# Side-chain swaps in a nanobody against a death-on-curing family toxin

The nanobody covered a largely helical surface, mixing hydrophobic and polar side chains, on a death-on-curing family toxin from a type II toxin-antitoxin system of Gammaproteobacteria. All structures and changes in binding were computed, and none was checked by experiment.

Target, possibly one domain of the toxin: MIDLDDLTHLTALEIRAIHDSILMGNPGLKGSRPDLSVDSLIGRIHTNLAYQPAASIAEVAALYAEVIARGHVFNDGNKRTALVCMLTFLDLNGYTLKADQNAVADQMVDLAEGKLGRQLFSTWLAPKLLSH

Starting nanobody: DVQLQESGGGSVQAGGSLTLSCTASGLIFRIILSGWYRQAPGKERELIATITRPGYTLYKDSVQGRFIITRDNTGDNTKSTVTLQMNRLKPEDTAVYYCNTLGLKDAIQTWGQGTRVTVSS

Predicted starting complex, target first:
Amino acid sequence: MIDLDDLTHLTALEIRAIHDSILMGNPGLKGSRPDLSVDSLIGRIHTNLAYQPAASIAEVAALYAEVIARGHVFNDGNKRTALVCMLTFLDLNGYTLKADQNAVADQMVDLAEGKLGRQLFSTWLAPKLLSH
Amino acid sequence: DVQLQESGGGSVQAGGSLTLSCTASGLIFRIILSGWYRQAPGKERELIATITRPGYTLYKDSVQGRFIITRDNTGDNTKSTVTLQMNRLKPEDTAVYYCNTLGLKDAIQTWGQGTRVTVSS
Repeated sequence: MIDLDDLTHLTALEIRAIHDSILMGNPGLKGSRPDLSVDSLIGRIHTNLAYQPAASIAEVAALYAEVIARGHVFNDGNKRTALVCMLTFLDLNGYTLKADQNAVADQMVDLAEGKLGRQLFSTWLAPKLLSH
Repeated sequence: DVQLQESGGGSVQAGGSLTLSCTASGLIFRIILSGWYRQAPGKERELIATITRPGYTLYKDSVQGRFIITRDNTGDNTKSTVTLQMNRLKPEDTAVYYCNTLGLKDAIQTWGQGTRVTVSS
């Protein structure tokens, strides 16, 4: 059983680097609100975990995806950034997502739009995580 | 920590294909994503394709369906080669192409020297 209190989390610097890389690749909808910061995203993730502890790594991964996808309200780069951050978080903790990329994309759209909740997304993720 | 070597650029007629390669050596286990960027004369460098450590790919709309990014690591994990297969090339694809990697911890980015691609009509 993985120790959910001893996970390796992304730093704000890592999230910013991923975000900047994704945004540079999509100039048509590039941008974020000036009052948003990457530090606030990682802070929201930690605050959520403190108030509602996760039962699995899939739940933590889903929280990363939800917070980042829904935290940037203006561009498609938010969904891509959320996905890459979630995958990086999983990899840092010894897991790889094995899923059809089109299915992953559909899940991310539904998650970002609120059609899919975090708990159902984590249930979808869980059987597709392979340990290293 | 990571050294990059790019290759594969050159001249080709419109409709043709080229394969770019970017070989990373050193502490490749720290890489979390790699990408190809390009810079046309007088334009800003733009990201066109990325591949994450577990293999998820992202493409700019202008190259989606024409370009394919792949990655292959040696069995001993001392080298990682990221390949960009460019098909149905257009004059608009003329640029210097750069490989980039983003490493684990400290988010260290490493850039290649660039390789020139010229597509003539």

Numbering ran sequentially along each chain rather than by an antibody scheme. Residues belong to the nanobody unless marked as the target's. Each step was made on, and compared with, the best design so far, called the template.

## Step 1: p.Arg53Pro and p.Tyr56Phe

These CDR2 swaps were predicted to impair binding. Arg53 had formed a salt bridge with target Asp91, which proline cannot do, while Tyr56 had no consistent partner. The variant could not be placed reliably, so losing the charge pair was only a plausible cause.

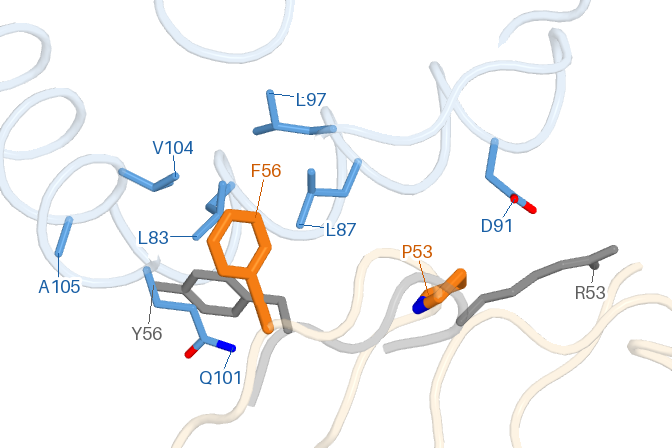
The p.Arg53Pro and p.Tyr56Phe variant is laid onto the template's pose near target Leu87, Asp91 and Val104, with old side chains gray, new ones orange and target residues blue. Only one of the repeated predictions is pictured each time, with dashes for its possible hydrogen bonds; a bond that most other predictions lack is treated as absent in the text.

## Step 2: p.Tyr56Arg

Made alone, p.Tyr56Arg was predicted to be harmful. The tyrosine had no stable contact to lose, yet the arginine variant's position became uncertain. A charge may have been unwelcome near target Leu83, Leu87 and Val104.

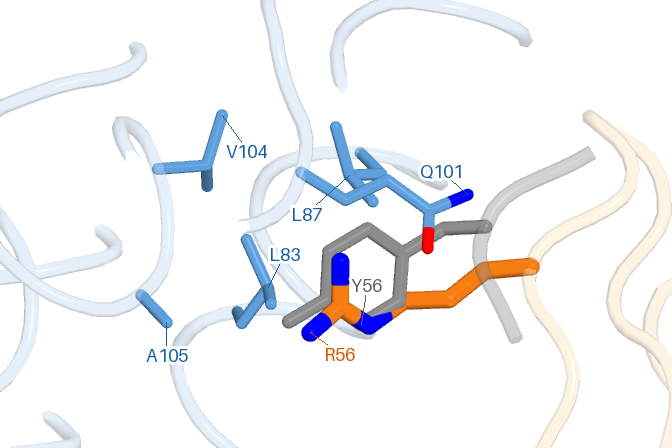
The p.Tyr56Arg swap is shown with target Leu83, Leu87 and Val104.

## Step 3: p.Arg53Tyr and p.Leu104Trp

Binding was predicted to suffer from this pair. It removed the charge facing target Asp91 and enlarged the CDR3 side chain that had rested on target Leu92. No dependable model emerged, and either swap could have been responsible.

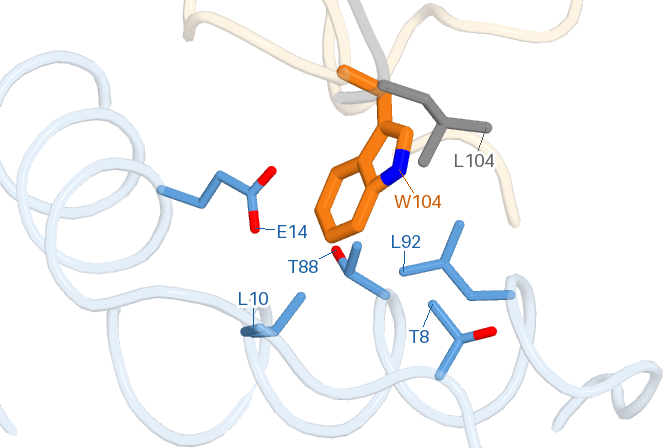
The p.Leu104Trp swap is shown with target Leu10, Glu14 and Leu92.

## Step 4: p.Leu33Pro and p.Leu102Phe

Together, these swaps were predicted to be very harmful. Leu33 in CDR1 had grazed target Ile18 and Ser21, and Leu102 in CDR3 had lain against target Ala17. Proline might have distorted the backbone, or phenylalanine crowded the helix, but the complex was too uncertain to tell.

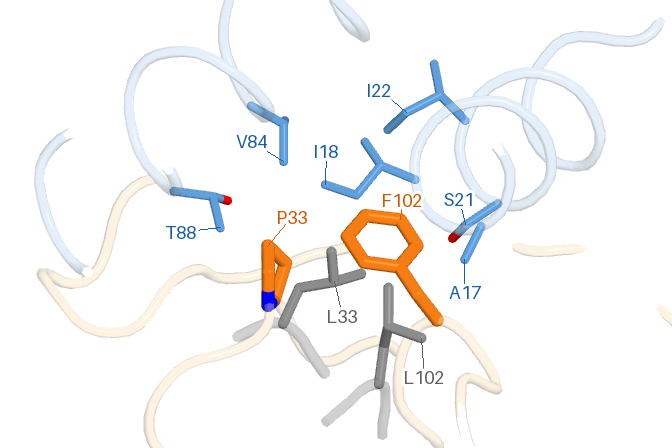
The p.Leu33Pro and p.Leu102Phe variant is laid onto the template's pose beside target Ala17, Ile18 and Ser21.

## Step 5: p.Arg53His and p.Ala107Gly

This combination was predicted to impair binding. Histidine, short and mostly neutral, was probably a poor substitute opposite target Asp91, and glycine lacked the methyl group that had met target Leu13. No trustworthy arrangement was found, and the original template stayed.

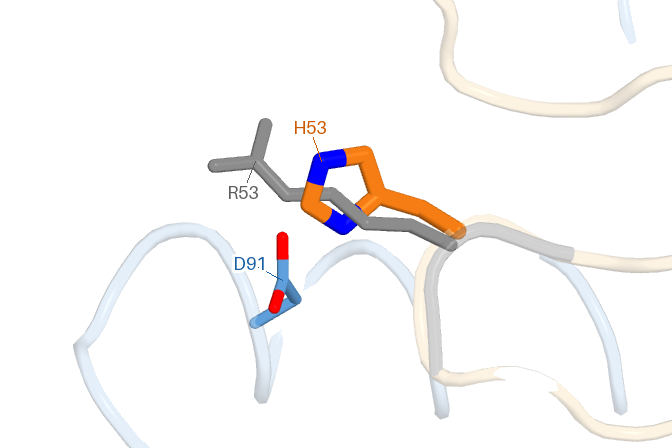
The p.Arg53His swap is shown with target Asp91.

## Step 6: p.Tyr56Phe and p.Leu104Phe

These swaps were predicted to improve binding and entered the template. Where Tyr56 had lacked a partner, Phe56 settled against target Leu83, Val84 and Leu87, a nonpolar patch that plausibly preferred a ring without a hydroxyl. Phe104 kept the contact with target Leu92 and added target Thr8 and Glu14. Either could have supplied the gain.

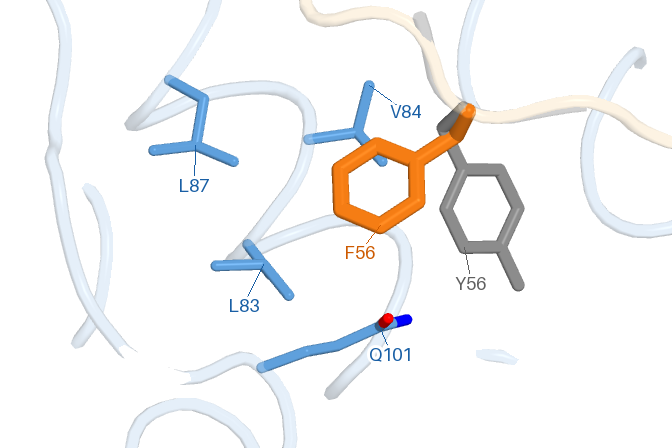
For p.Tyr56Phe, the old nanobody is laid onto the new pose beside target Leu83, Val84 and Leu87.

## Step 7: p.Thr57Ile

This CDR2 swap was predicted to be helpful and was carried forward. Neither threonine nor isoleucine touched the target consistently, so contacts did not explain the benefit.

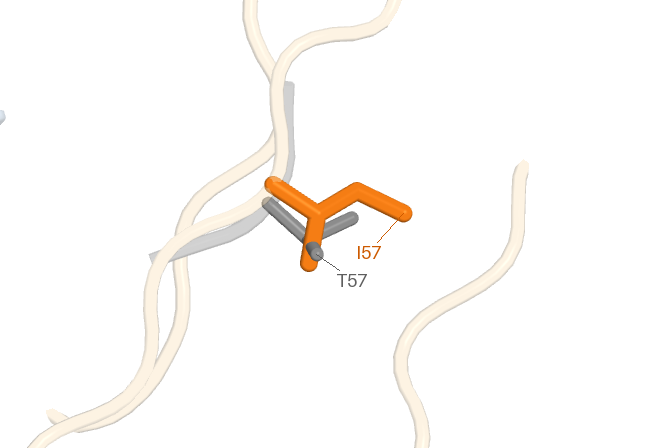
The p.Thr57Ile swap is shown, with no target residue close enough to draw.

## Step 8: p.Leu33Ile and p.Arg53Asn

The pair was predicted to be harmful. Ile33 retained target Ile18 and Ser21 but lost target Ala17. Asn53 offered target Asp91 a hydrogen bond in place of the salt bridge and no longer reached target Leu92. Arg30 took over the charge pairing, which apparently did not make up for the losses.

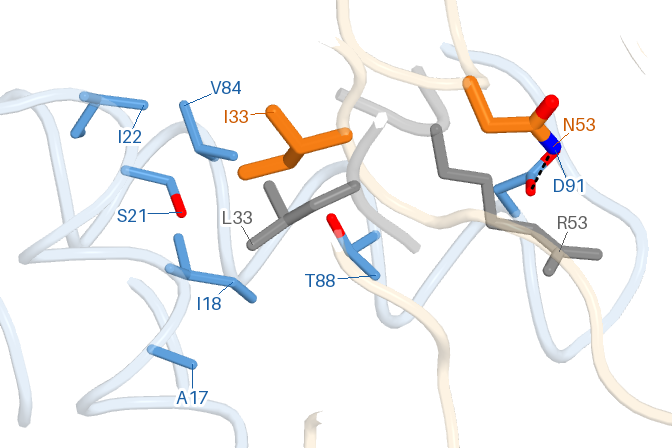
The p.Leu33Ile and p.Arg53Asn swaps are shown with target Ala17, Ile18, Ser21 and Asp91.

## Step 9: p.Asp106Ser

In CDR3, p.Asp106Ser was predicted to impair binding. Both side chains only brushed target Glu14, but Leu102 lost its contact with target Ala17. The aspartate may therefore have mattered indirectly, through the shape of the loop.

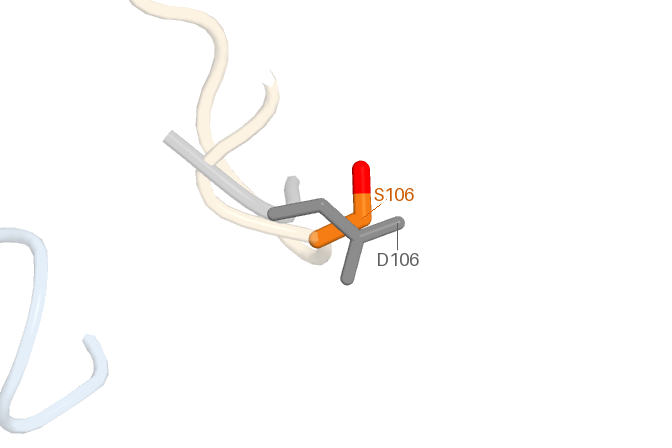
The p.Asp106Ser swap is shown, with no target residue within drawing range.

## Step 10: p.Tyr59Gly

This CDR2 swap was predicted to be harmless but brought no gain, and it was not kept. A marginal contact with target Met24 disappeared and the nanobody shifted. Ile32 moved from target Glu14 to Ile18, Leu33 left target Ala17 and Ser21 for Val84, and Tyr37 hydrogen-bonded to the backbone of target Ser21. These exchanges seemed to balance.

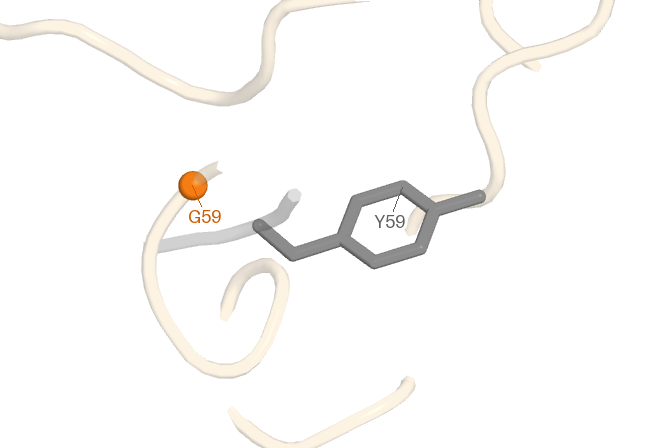
For p.Tyr59Gly, the old nanobody is laid onto the new pose, with no target residue near enough to draw.

## Step 11: p.Pro54Tyr

Introducing p.Pro54Tyr into CDR2 was predicted to be harmful. Tyrosine kept proline's contacts with target Leu87 and Thr88, reached target Asp91, and hydrogen-bonded to target Thr88 and the backbone of target Val84. The nanobody shifted, and Leu33 lost target Ala17 and Ser21. Because a similar shift had been tolerated in step 10, contacts did not clearly explain the result, although the ring may have been too bulky.

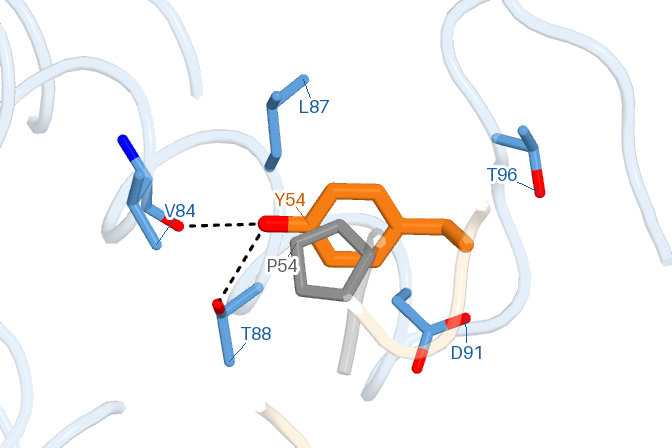
The p.Pro54Tyr swap is shown with target Val84, Leu87, Thr88 and Asp91.

## Step 12: p.Pro54Thr and p.Ala107Thr

The two threonines were predicted to improve binding, and both joined the template. Thr54 lay against target Asp91 and Thr96 rather than Leu87 and Thr88. Thr107 extended alanine's contact with target Leu13 to target Glu14 and Ala17. The nanobody shifted, bringing Ile32 to target Ile18, Leu33 to target Val84 and Tyr37 to the backbone of target Ser21. Small side chains with both methyl and hydroxyl groups plausibly suited these mixed surfaces, though their contributions were not separated.

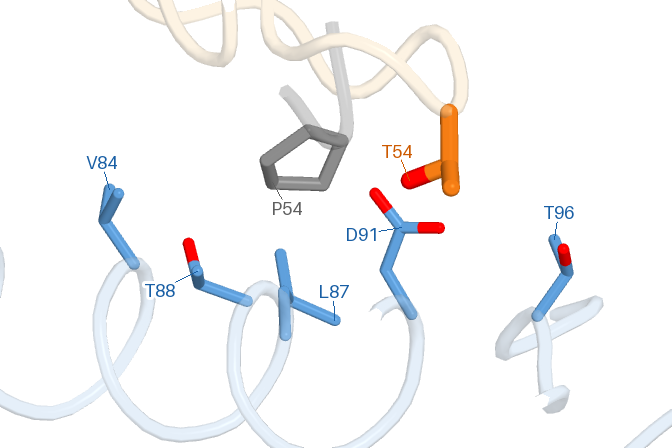
The p.Pro54Thr swap is shown with target Leu87, Thr88, Asp91 and Thr96.

## Step 13: p.Phe56Ala and p.Lys105Tyr

These swaps were predicted to impair binding severely. Phe56 had by then nestled among target Leu83, Leu87, Gln101 and Val104, whereas Lys105 in CDR3 only skimmed target Glu14. The variant could not be positioned with confidence. Removing the ring seemed the likelier cause, but it was not tested alone.

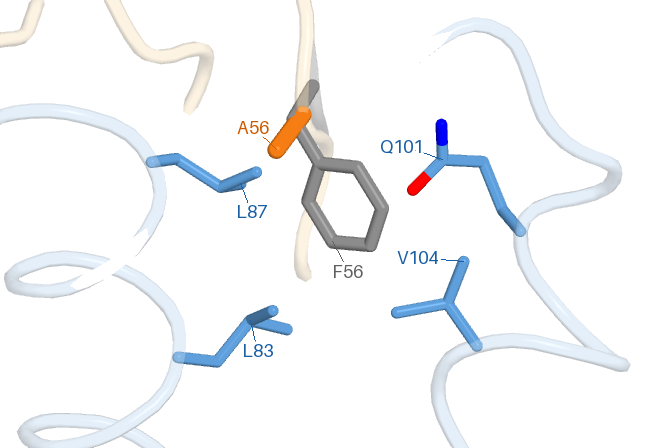
The p.Phe56Ala swap is shown with target Leu83, Leu87, Gln101 and Val104.

## Step 14: p.Leu58Trp and p.Leu102Tyr

This pair of aromatic swaps was predicted to be very harmful. In CDR2, Trp58 exchanged leucine's faint contact with target Val84 for target Met24 and Gly25, while Tyr102 kept target Ala17 but lost target Ile18. The nanobody moved, separating Tyr37 from target Ser21, Leu47 from target Ile22 and Thr54 from target Asp91. The added bulk may have pushed the surfaces out of register.

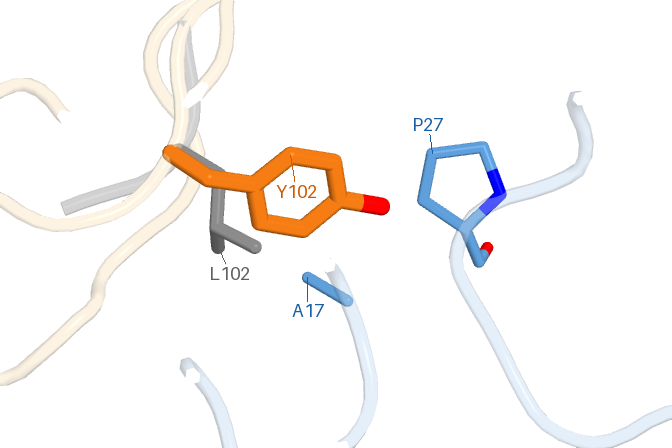
For p.Leu102Tyr, the old nanobody is laid onto the new pose beside target Ala17 and Pro27.

## Step 15: p.Arg30Ser and p.Phe104Leu

Both swaps were carried forward, as together they were predicted to be helpful. Position 30 in CDR1 had no lasting contact before or after, and the restored Leu104 met target Glu14 and Leu92 just as phenylalanine had. Contacts left the gain unexplained, but the ring at 104 appeared dispensable.

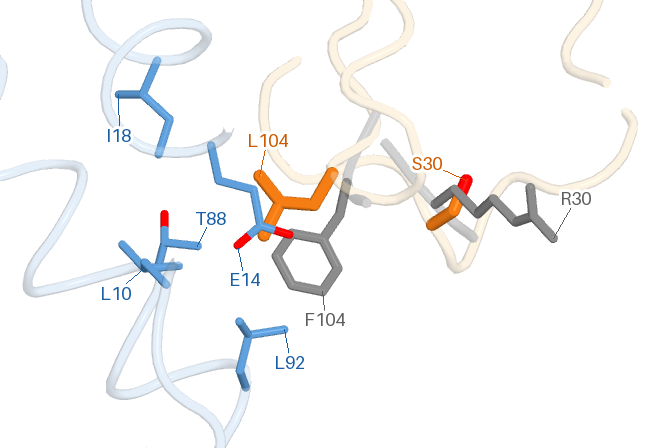
The p.Arg30Ser and p.Phe104Leu swaps are shown with target Leu10, Glu14 and Leu92.

## Step 16: p.Ser34Tyr

By itself, this CDR1 swap was predicted to impair binding greatly. Ser34 had no regular target partner, and the variant yielded no credible complex. Contacts gave no explanation, though a large ring might have disturbed the nanobody's own packing.

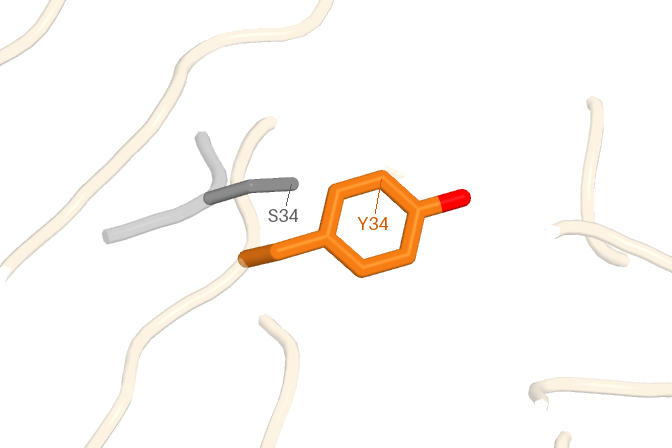
The p.Ser34Tyr swap is shown, with no target residue close enough to include.

## Step 17: p.Asp106Thr and p.Ile108Lys

These CDR3 swaps were predicted to be harmless, without benefit, and the template was retained. Neither position engaged the target consistently before or after. Given step 9, tolerance at 106 may have depended on the replacement, the accompanying swap or the template.

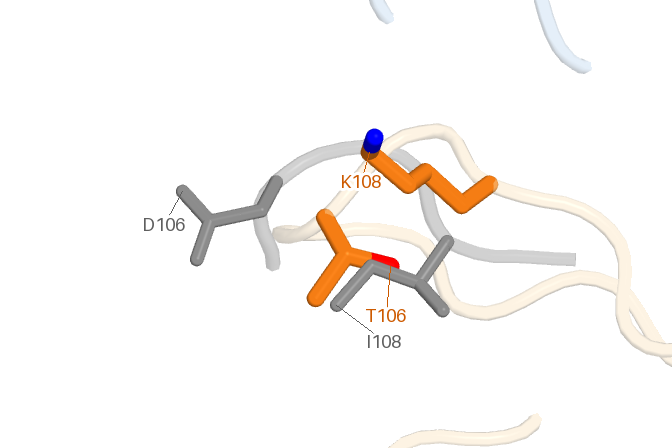
The p.Asp106Thr and p.Ile108Lys swaps are shown, with no target residue in drawing range.

## Step 18: p.Ile28Leu

Binding was predicted to be essentially unchanged by this CDR1 swap, which was not adopted. Neither isomer held a contact with the target. A salt bridge appeared elsewhere, between Asp61 and target Arg80, with no evident advantage.

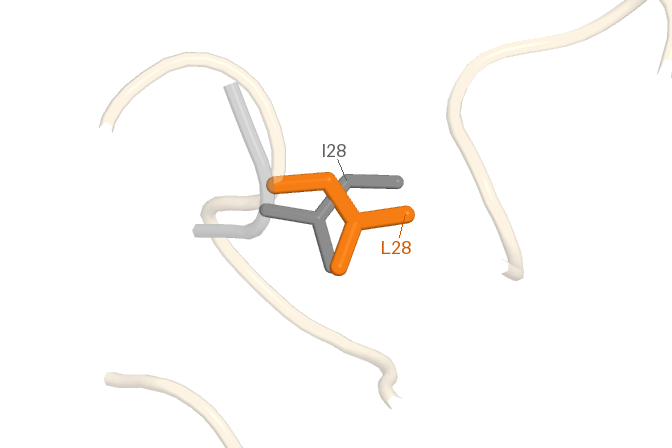
The p.Ile28Leu swap is shown, with no target residue near enough to appear.

## The resulting design

The best design was the template from step 15, carrying p.Arg30Ser, p.Pro54Thr, p.Tyr56Phe, p.Thr57Ile and p.Ala107Thr. It was predicted to bind far better than the starting nanobody, and its interface was modelled with confidence.

Final nanobody: DVQLQESGGGSVQAGGSLTLSCTASGLIFSIILSGWYRQAPGKERELIATITRTGFILYKDSVQGRFIITRDNTGDNTKSTVTLQMNRLKPEDTAVYYCNTLGLKDTIQTWGQGTRVTVSS

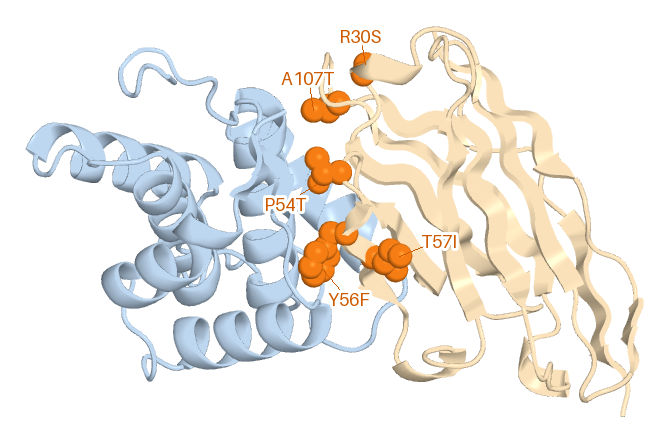
The whole final complex is shown with the target pale blue, the nanobody pale orange and side chains that differ from the start as orange spheres.

## What the predictions favored for this target

In CDR2, the predictions favored a nonpolar ring at 56 against target Leu83, Leu87, Gln101 and Val104, and arginine at 53 opposite target Asp91. Beside them, they favored a small threonine at 54 and isoleucine at 57, whose backbone hydrogen-bonded to target Gln101 in the final model.

Elsewhere, compact and mostly aliphatic side chains carried the interface. Ile32 met target Ile18 and Thr88, Leu33 met target Val84, and Leu104 met target Glu14 and Leu92. Leu102 and Thr107 followed the target helix from Leu13 to Ser21. Unchanged framework residues completed the contact: Tyr37 and the Arg45 backbone hydrogen-bonded to target Ser21 and Gly25, respectively, while Leu47 and Trp111 covered target Ile22 and Met24.

Single swaps argued against arginine at 56, tyrosine at 34 or 54, and serine at 106. Paired swaps, with less certain attribution, argued against replacing Arg53 or Leu33, shrinking Phe56, and placing aromatic rings at 58 or 102. Overall, the predictions favored preserving the pairing with target Asp91 and covering the neighboring hydrophobic patch, while adding little bulk elsewhere.